The target, a BrnT family toxin from Hyphomicrobiales: MRSPRFTWDPAKNRLNLAKHGIAFEDVVSMFDGPRAERQDDRFDYGEIRNVAIGLANGHETTVIYTVNDDGQIRIISAWRSIEG

The starting binder, a nanobody numbered sequentially along its chain: QVQLQESGGGLVQAGGSLRLSCAASGTIDSLNVMGWYRQAPGKERELVAGIFSSGIAYYADSVKGRFTISRDNAKNTVYLQMNSLKPEDTAVYYCAVHTIVFTGPPSGYIYWGQGTQVTVSS

Co-folded model of the target and the binder:
């Protein structure tokens, strides 16, 4: 796979799968398709954080990610949207 | 908080057309996805179509070529034009808005309308 484009913390990936049923491996395809996204600049997170809504395996999925200095996408968390 | 109001459902003969509308009120982030889902009795709610705030649309395979989703961003309103209707399209159709809430760490939320009945008779 073309994983130099993507990275993540393996422990967070395991927790995300256990809690939300979504492995970060399954989220990467969302970045090749259409999505709604914007940068969250309301707080100083110590890094730039982006929030996106897109399709992962046909399901509307919310992802939090950052982009490293070398352009690599680091996935932080992903889940189906919370009922409002 | 987001409130959704569907309209345009009804009874139509097979081969006919209906146009659904859904107006959203309340505060919605400019980055959002509006869409339509449907649920027939005894079945799970399923995606019909969605449209990003950019205008890019996507469809379930079962409705491609027959249904067209569109939106008016100024009115926060999404439309579903349903042509060549089949009895299998009979269901309650729900409007949905998938948006981001920034009251703390950003979170994705989905809001649902109350539903509008579409019945396609043979």

The site combines strands and loops. The target's strands offer nonpolar side chains, including Ala36, Val51, Ile53, Leu55 and Trp79, alongside charged Arg38 and Glu60. Its loops contribute Pro34, Arg42 and the tail from Ser81 to Gly84. All three of the nanobody's binding loops, CDR1, CDR2 and CDR3, reach this surface.

Every structure and binding outcome here comes from a model's prediction, with nothing measured in an assay. Each variant is built on the best design so far, the incumbent, and compared with it.

## Serine 107

Binder Ser107, in CDR3, only grazes target Trp79. What does Ser107Thr do to predicted binding?

It improves it, and the variant becomes the incumbent. Threonine brushes target Ile82 as well as Trp79, while binder His98 loses its hydrogen bond to target Thr62 and its packing against Ser81. These contacts hardly explain a gain, though the branched side chain may steady the loop.

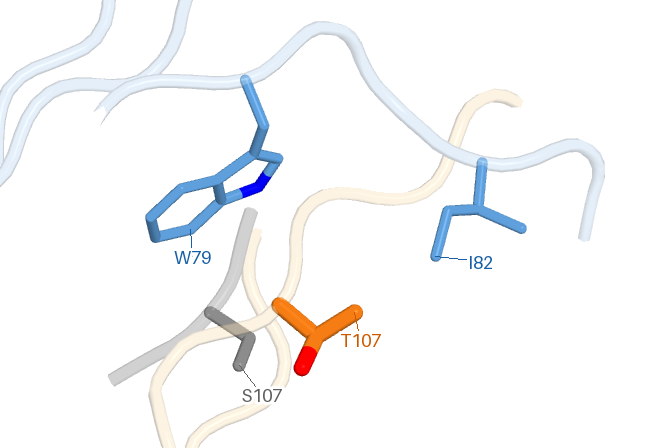
Ser107Thr beside target Trp79 and Ile82, with the old side chain gray, the new one orange and target residues blue. In every panel, a dashed line is a polar contact in that particular model; the text follows the consensus of the predictions, so the two can differ.

## Glycine 108

Next door, binder Gly108 makes a backbone-to-backbone hydrogen bond with target Ile82. Does Gly108Ala improve predicted binding?

Yes, and it is carried forward with Thr107. Alanine keeps that bond and nestles against target Trp79 and Ser81. Binder Thr107 settles onto Ile82, although binder Ile100 leaves target Ile53. The methyl group probably fills a small space without disturbing the backbone pairing.

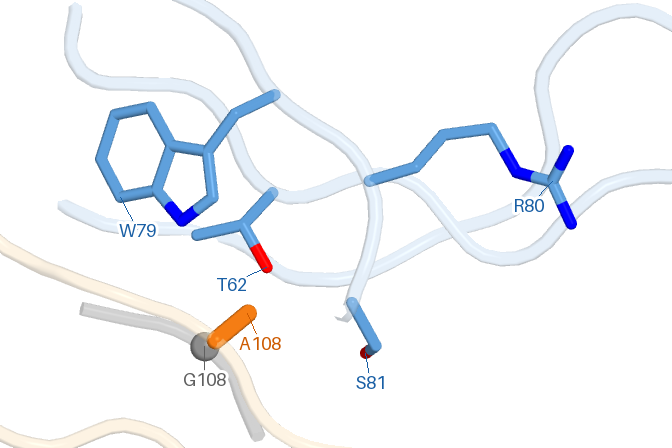
Gly108Ala with target Thr62, Trp79, Arg80 and Ser81.

## Glycine 104

Another CDR3 glycine, Gly104, hydrogen-bonds through its backbone to target Arg42. Which is predicted to bind more strongly, Gly104Ala or the incumbent?

Neither: they look equivalent, so the incumbent stays. Alanine has no lasting hold on the target, but binder Phe102 picks up target Asp40, and binder Ile100 replaces Phe52 against target Ile53. The losses and gains may simply cancel.

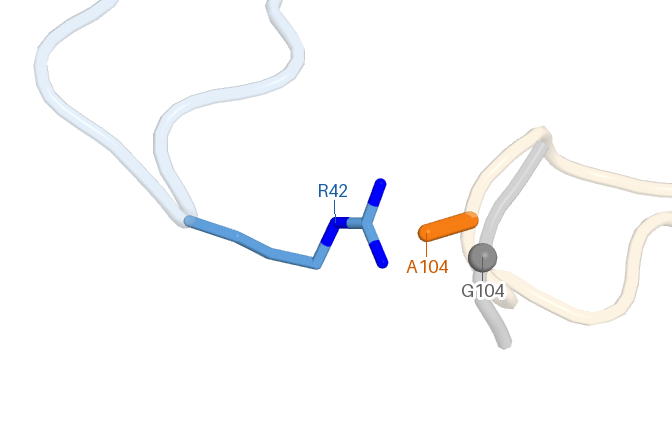
Gly104Ala near target Arg42.

## Tyrosine 109

Binder Tyr109, in CDR3, lies against Ile82 and Gly84 of the target's tail. How does Tyr109Asn affect modelled binding?

It impairs it. Asparagine keeps neither contact, and the binder's neighbors loosen too, Thr107 from target Ile82 and Ile110 from target Glu83. A small polar amide seems a poor substitute for a broad ring covering a nonpolar side chain.

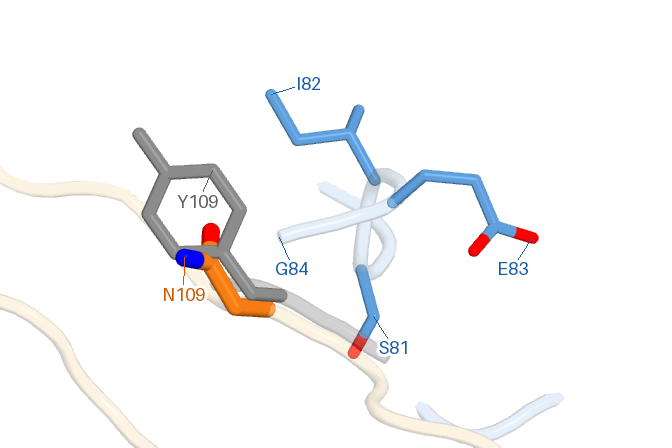
Tyr109Asn along target Ser81, Ile82, Glu83 and Gly84.

## Aspartate 29

In CDR1, binder Asp29 forms a salt bridge with target Arg38. Is Asp29Val expected to bind better?

No, it comes out worse. Valine carries no charge and finds no consistent partner on the target. Losing the salt bridge may contribute, although one substitution cannot establish that this position needs an acid.

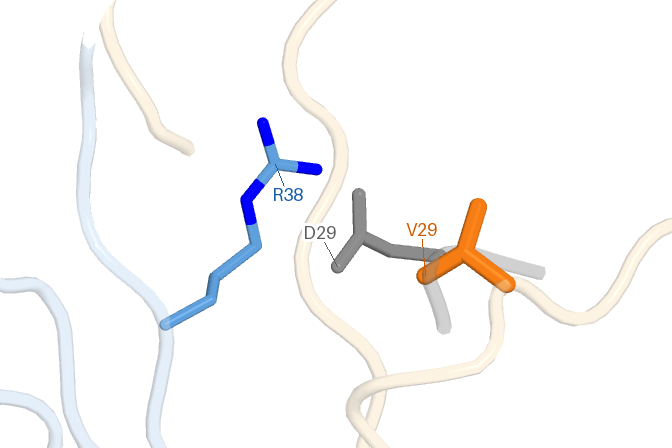
Asp29Val near target Arg38.

## Tyrosine 111

At the end of CDR3, binder Tyr111 rests on target Gly84. How does Tyr111Thr rank against the incumbent?

The incumbent is predicted to bind more strongly. Threonine loses touch with the target, and no other contact shifts. Glycine leaves its backbone exposed for a flat ring to lie on, and threonine is probably too short to reach it.

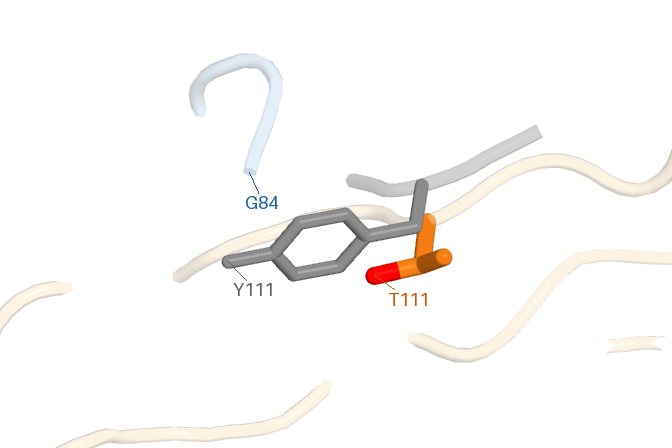
Tyr111Thr near target Gly84.

## A different ring at 109

Return to binder Tyr109, which covers target Ile82 and Gly84. What does Tyr109His mean for predicted binding?

It weakens it. Histidine still meets Ile82 but misses Gly84, and binder Thr107 again slips off Ile82. Taken with the asparagine result, this suggests that the tail favors tyrosine's larger surface over a smaller, more polar one.

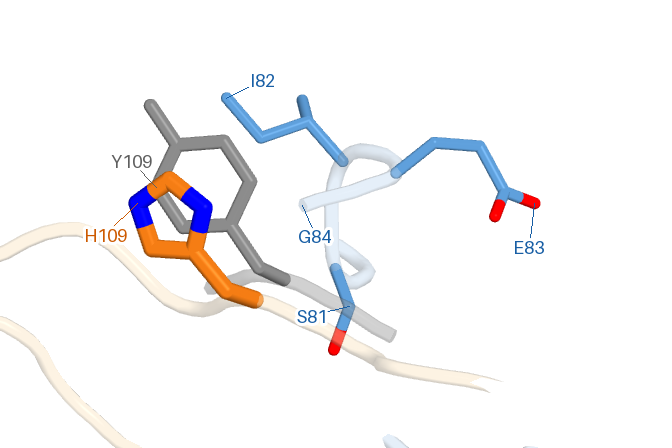
Tyr109His along target Ser81, Ile82, Glu83 and Gly84.

## Positions 30 and 52

Binder Ser30, in CDR1, skims target Arg38, while Phe52, in CDR2, sits among target Pro34, Arg35, Ala36, Ile53 and Gly54. Does Ser30Ala + Phe52Trp improve modelled binding?

No, it makes it far worse. Ala30 has no stable contact. Trp52 keeps the phenylalanine's partners, adds target Leu55 and hydrogen-bonds to the backbone of Ile53, yet binder Tyr37, in the framework, loses its hydrogen bond to target Glu60. The larger ring may nudge the binder out of position, but neither change is tested alone.

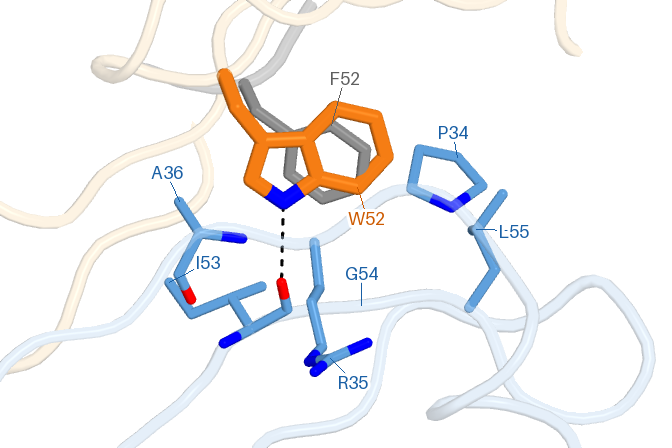
Phe52Trp among target Pro34, Arg35, Ala36, Ile53, Gly54 and Leu55.

## Leucine at 108

Binder Ala108 touches target Trp79 and Ser81 and pairs its backbone with Ile82. Which has the stronger predicted binding, Ala108Leu or the incumbent?

The incumbent does. Leucine retains Ser81 but gives up both Trp79 and the backbone bond. A space that suits a methyl group is apparently too tight for leucine, which may push the two backbones apart.

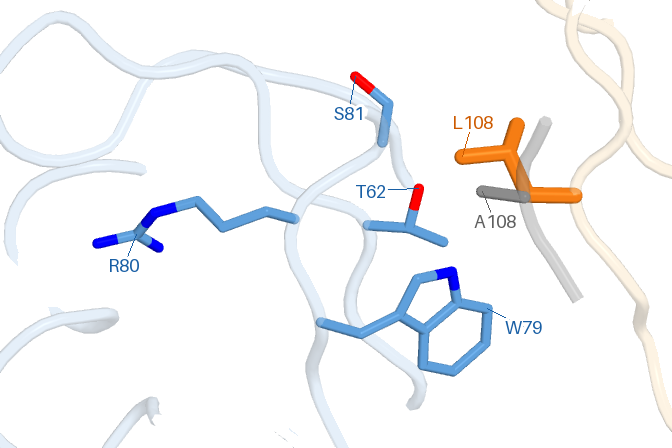
Ala108Leu with target Thr62, Trp79, Arg80 and Ser81.

## Histidine 98

Near the base of CDR3, binder His98 contacts target Ile53 and Glu60 and hydrogen-bonds to Glu60 and Ser81. What effect is His98Gln predicted to have?

Essentially none, and histidine stays. Glutamine lies against Glu60 and Ser81, keeping only the hydrogen bond to Ser81. Meanwhile, binder Tyr58 leans onto Glu60 and binder Ile100 onto Ile53. An amide can evidently do much of histidine's polar work, with nearby residues perhaps covering the rest.

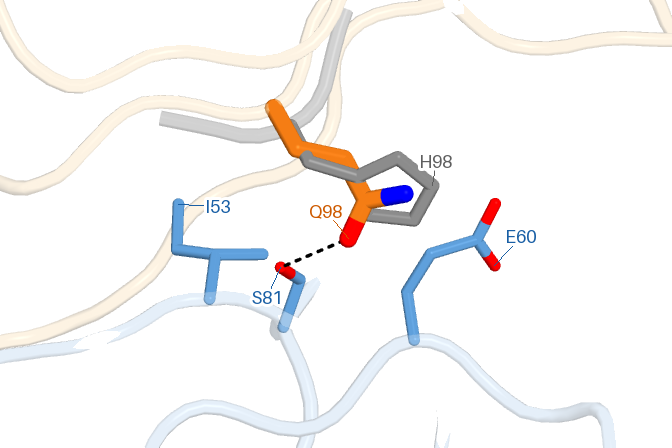
His98Gln with target Ile53, Glu60 and Ser81.

## Lysine at 111

Consider again binder Tyr111 and its contact with target Gly84. Does Tyr111Lys improve computed binding?

No, it worsens it. Lysine does reach Gly84, although over in CDR1 binder Leu31 loses target Arg38. Since both threonine and lysine fall short, reach alone seems insufficient, and the rigid, flat face of tyrosine may be what counts.

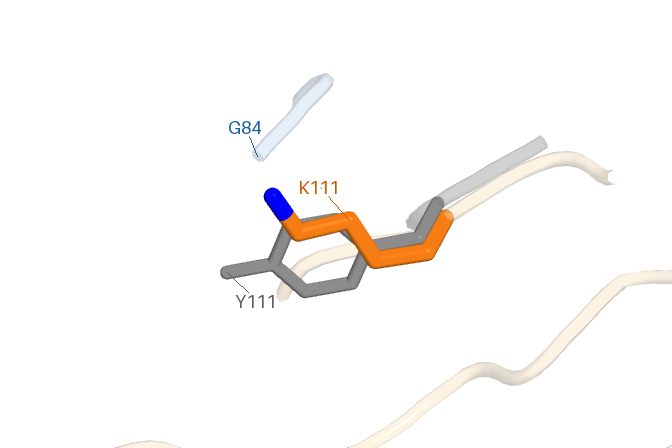
Tyr111Lys near target Gly84.

## Tyrosine 58

Binder Tyr58, in CDR2, presses against target Leu55 and hydrogen-bonds to Glu60. Where does Tyr58Gly stand relative to the incumbent?

The incumbent is predicted to bind far more strongly. The variant cannot be placed reliably on the target, so there are no new contacts to read. Glycine removes both ring and hydroxyl and makes the backbone more flexible, which plausibly costs the binder an anchor.

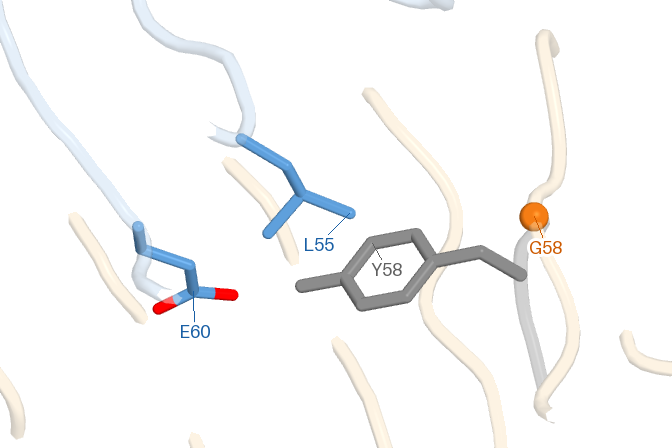
Tyr58Gly with target Leu55 and Glu60.

## Positions 108 and 111

Binder Ala108 sits against target Trp79 and Ser81, backbone-bonded to Ile82, and binder Tyr111 covers target Gly84. What does Ala108Ser + Tyr111Ser do to expected binding?

It impairs it greatly. Ser108 stays against Trp79 and hydrogen-bonds to it and to target Thr62, but the backbone bond is gone, and Ser111 holds nothing. Binder Thr107 and Tyr109 also let go of Ile82. The new polar bonds seem not to repay a looser grip on the tail, though the blame cannot be divided between the changes.

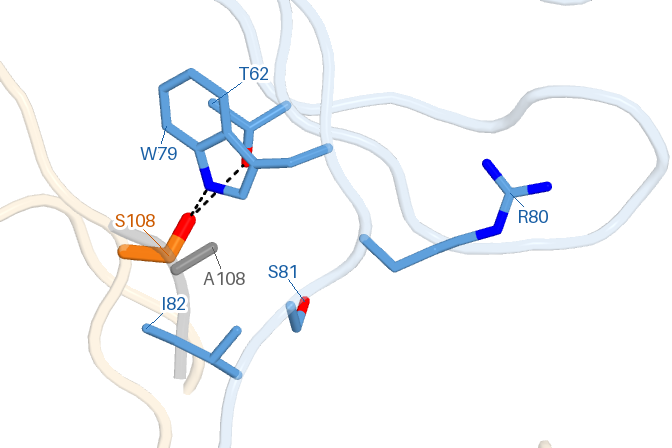
Ala108Ser with target Thr62, Trp79, Arg80, Ser81 and Ile82.

## Positions 29 and 104

Binder Asp29 has its salt bridge to target Arg38, and binder Gly104 its backbone bond to target Arg42. Does Asp29Phe + Gly104Asp improve predicted binding?

Yes, and both changes join Thr107 and Ala108 in the new incumbent. Phe29 makes no persistent contact, and Asp104 only brushes target Arg42 and Phe43. Elsewhere, binder Tyr58, Ile100 and Phe102 gain contact with target Glu60, Ile53 and Asp40 respectively, while binder Leu31 leaves target Arg38 and Pro106 leaves target Trp79.

An acid near Arg42 could be electrostatically favorable, but the contacts give no clear explanation, and neither change can claim the credit. The Asp29 salt bridge is dispensable in this combination, so its loss may not be the whole story for valine.

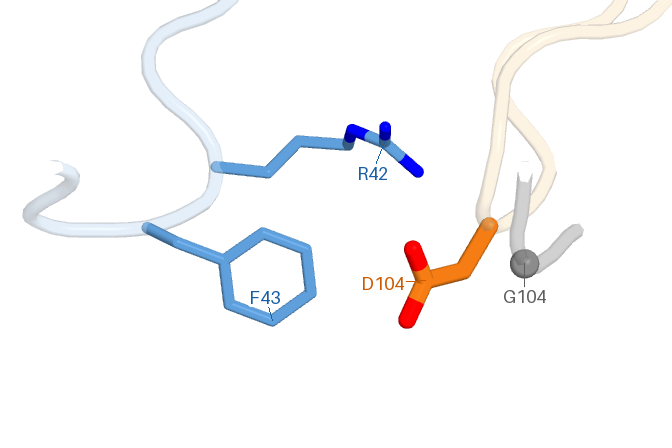
Gly104Asp near target Arg42 and Phe43.

## Isoleucine 100

Binder Ile100, in CDR3, now rests against target Ile53. Which should the model favor, Ile100Gly or the incumbent?

The incumbent, whose predicted binding is far stronger. No dependable arrangement of the complex emerges for the variant. Removing the side chain probably leaves a hollow over the target's nonpolar strands and lets CDR3 move too freely.

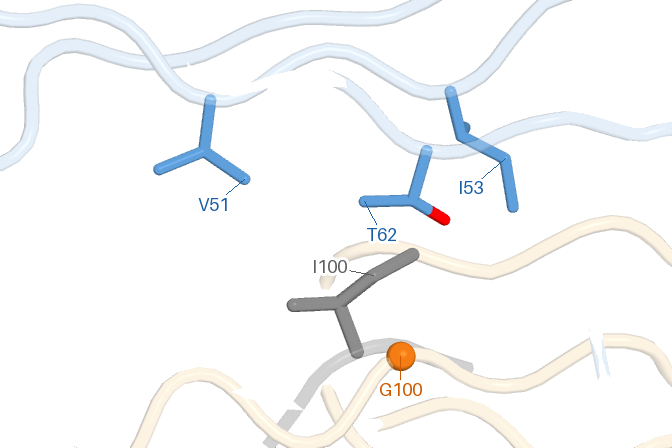
Ile100Gly with target Val51, Ile53 and Thr62.

## Positions 31 and 107

Binder Leu31, in CDR1, spans target Ala36, Glu37, Val51 and Ile53, and binder Thr107 touches target Ile82. How does Leu31Pro + Thr107Val affect predicted binding?

It reduces it. Pro31 trades Val51 for Arg38 and keeps the other partners, while Val107 still meets Ile82. Proline may constrain CDR1 awkwardly, or threonine's hydroxyl may be missed. Such similar contacts cannot settle which.

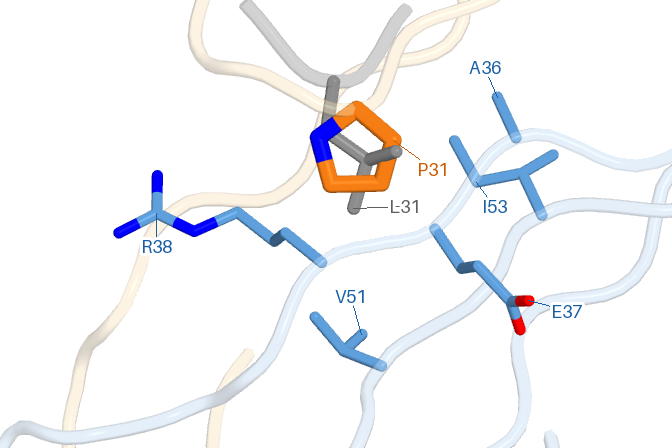
Leu31Pro with target Ala36, Glu37, Arg38, Val51 and Ile53.

## Positions 30 and 102

Binder Ser30 lightly touches target Arg38. Binder Phe102, in CDR3, lies among target Arg38, Asp40, Arg42 and Val51, with a backbone bond to Arg42. Does Ser30Asp + Phe102Leu improve modelled binding?

No, it makes it worse. Asp30 forms a salt bridge with Arg38, while Leu102 keeps the arginines and the backbone bond but loses Asp40 and Val51. Aromatic rings sit well against arginine, and losing this one may outweigh the new charge pair, though the aspartate could itself be costly.

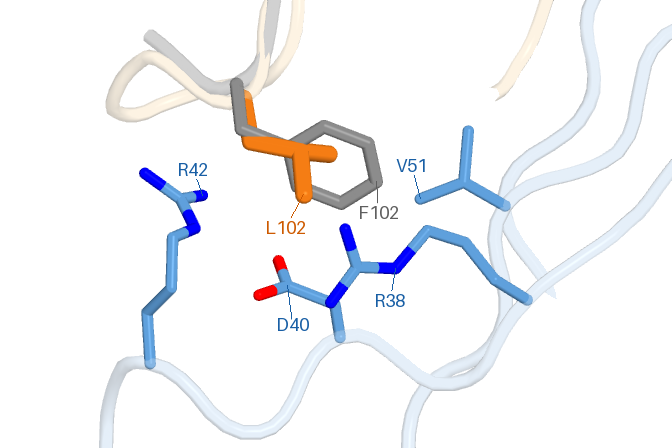
Phe102Leu with target Arg38, Asp40, Arg42 and Val51.

## Positions 32 and 100

Binder Asn32, in CDR1, just reaches target Ala36, and binder Ile100 contacts target Ile53. Which is expected to bind more strongly, Asn32Ala + Ile100Phe or the incumbent?

The incumbent, by a wide margin. Ala32 grazes Ala36 and Ile53. Phe100 spreads across target Ala36 to Arg38 and Val51 to Ile53, while binder Leu31 loses Ala36, Glu37 and Val51. The ring appears to take its neighbor's place, although losing Asn32 might also unsettle CDR1.

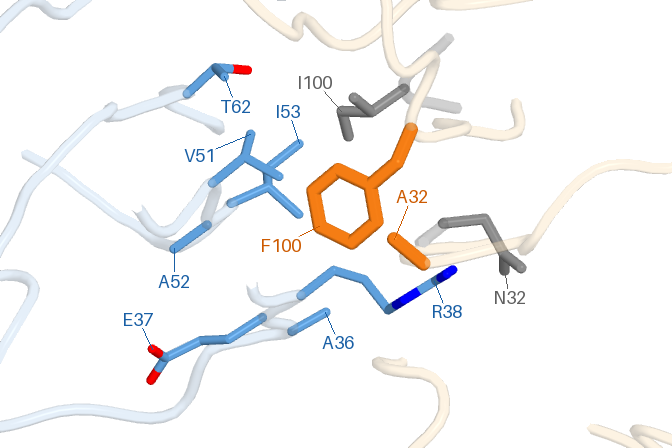
Asn32Ala + Ile100Phe with target Ala36, Glu37, Arg38, Val51, Ala52, Ile53 and Thr62.

## What the predictions favor

The best design carries Asp29Phe + Gly104Asp + Ser107Thr + Gly108Ala. It is predicted to bind far better than the starting nanobody, with a confidently modelled interface.

Its sequence: QVQLQESGGGLVQAGGSLRLSCAASGTIFSLNVMGWYRQAPGKERELVAGIFSSGIAYYADSVKGRFTISRDNAKNTVYLQMNSLKPEDTAVYYCAVHTIVFTDPPTAYIYWGQGTQVTVSS

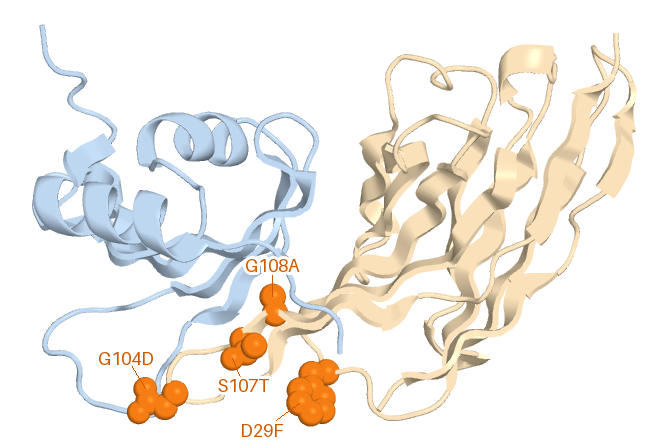
The whole final complex, with the target pale blue, the binder pale orange and side chains that differ from the start as orange spheres.

Along the target's tail, the predictions favor backbone pairing through binder positions 108 and 110. Position 108 does best with alanine, threonine beats serine at 107, and tyrosines at 109 and 111 outperform every replacement tried.

Over the target's strands, they favor medium-sized nonpolar side chains at binder positions 31 and 100 and phenylalanine at 52 and 102, though evidence for all but the need for a side chain at 100 comes from paired changes. Binder Tyr58 appears crucial, offering a ring to target Leu55 and a hydroxyl to Glu60, which binder Tyr37 also engages. Binder position 98 accepts histidine or glutamine, each hydrogen-bonding to target Ser81. Phe29 and Asp104 are supported only as a pair.

The predictions argue against stripping binder positions 58 or 100 to glycine, shrinking the tyrosines on the tail, or adding bulk where neighbors already fit closely. An extra hydrogen bond or salt bridge is no guarantee of better predicted binding when existing packing or backbone pairing is lost along the way.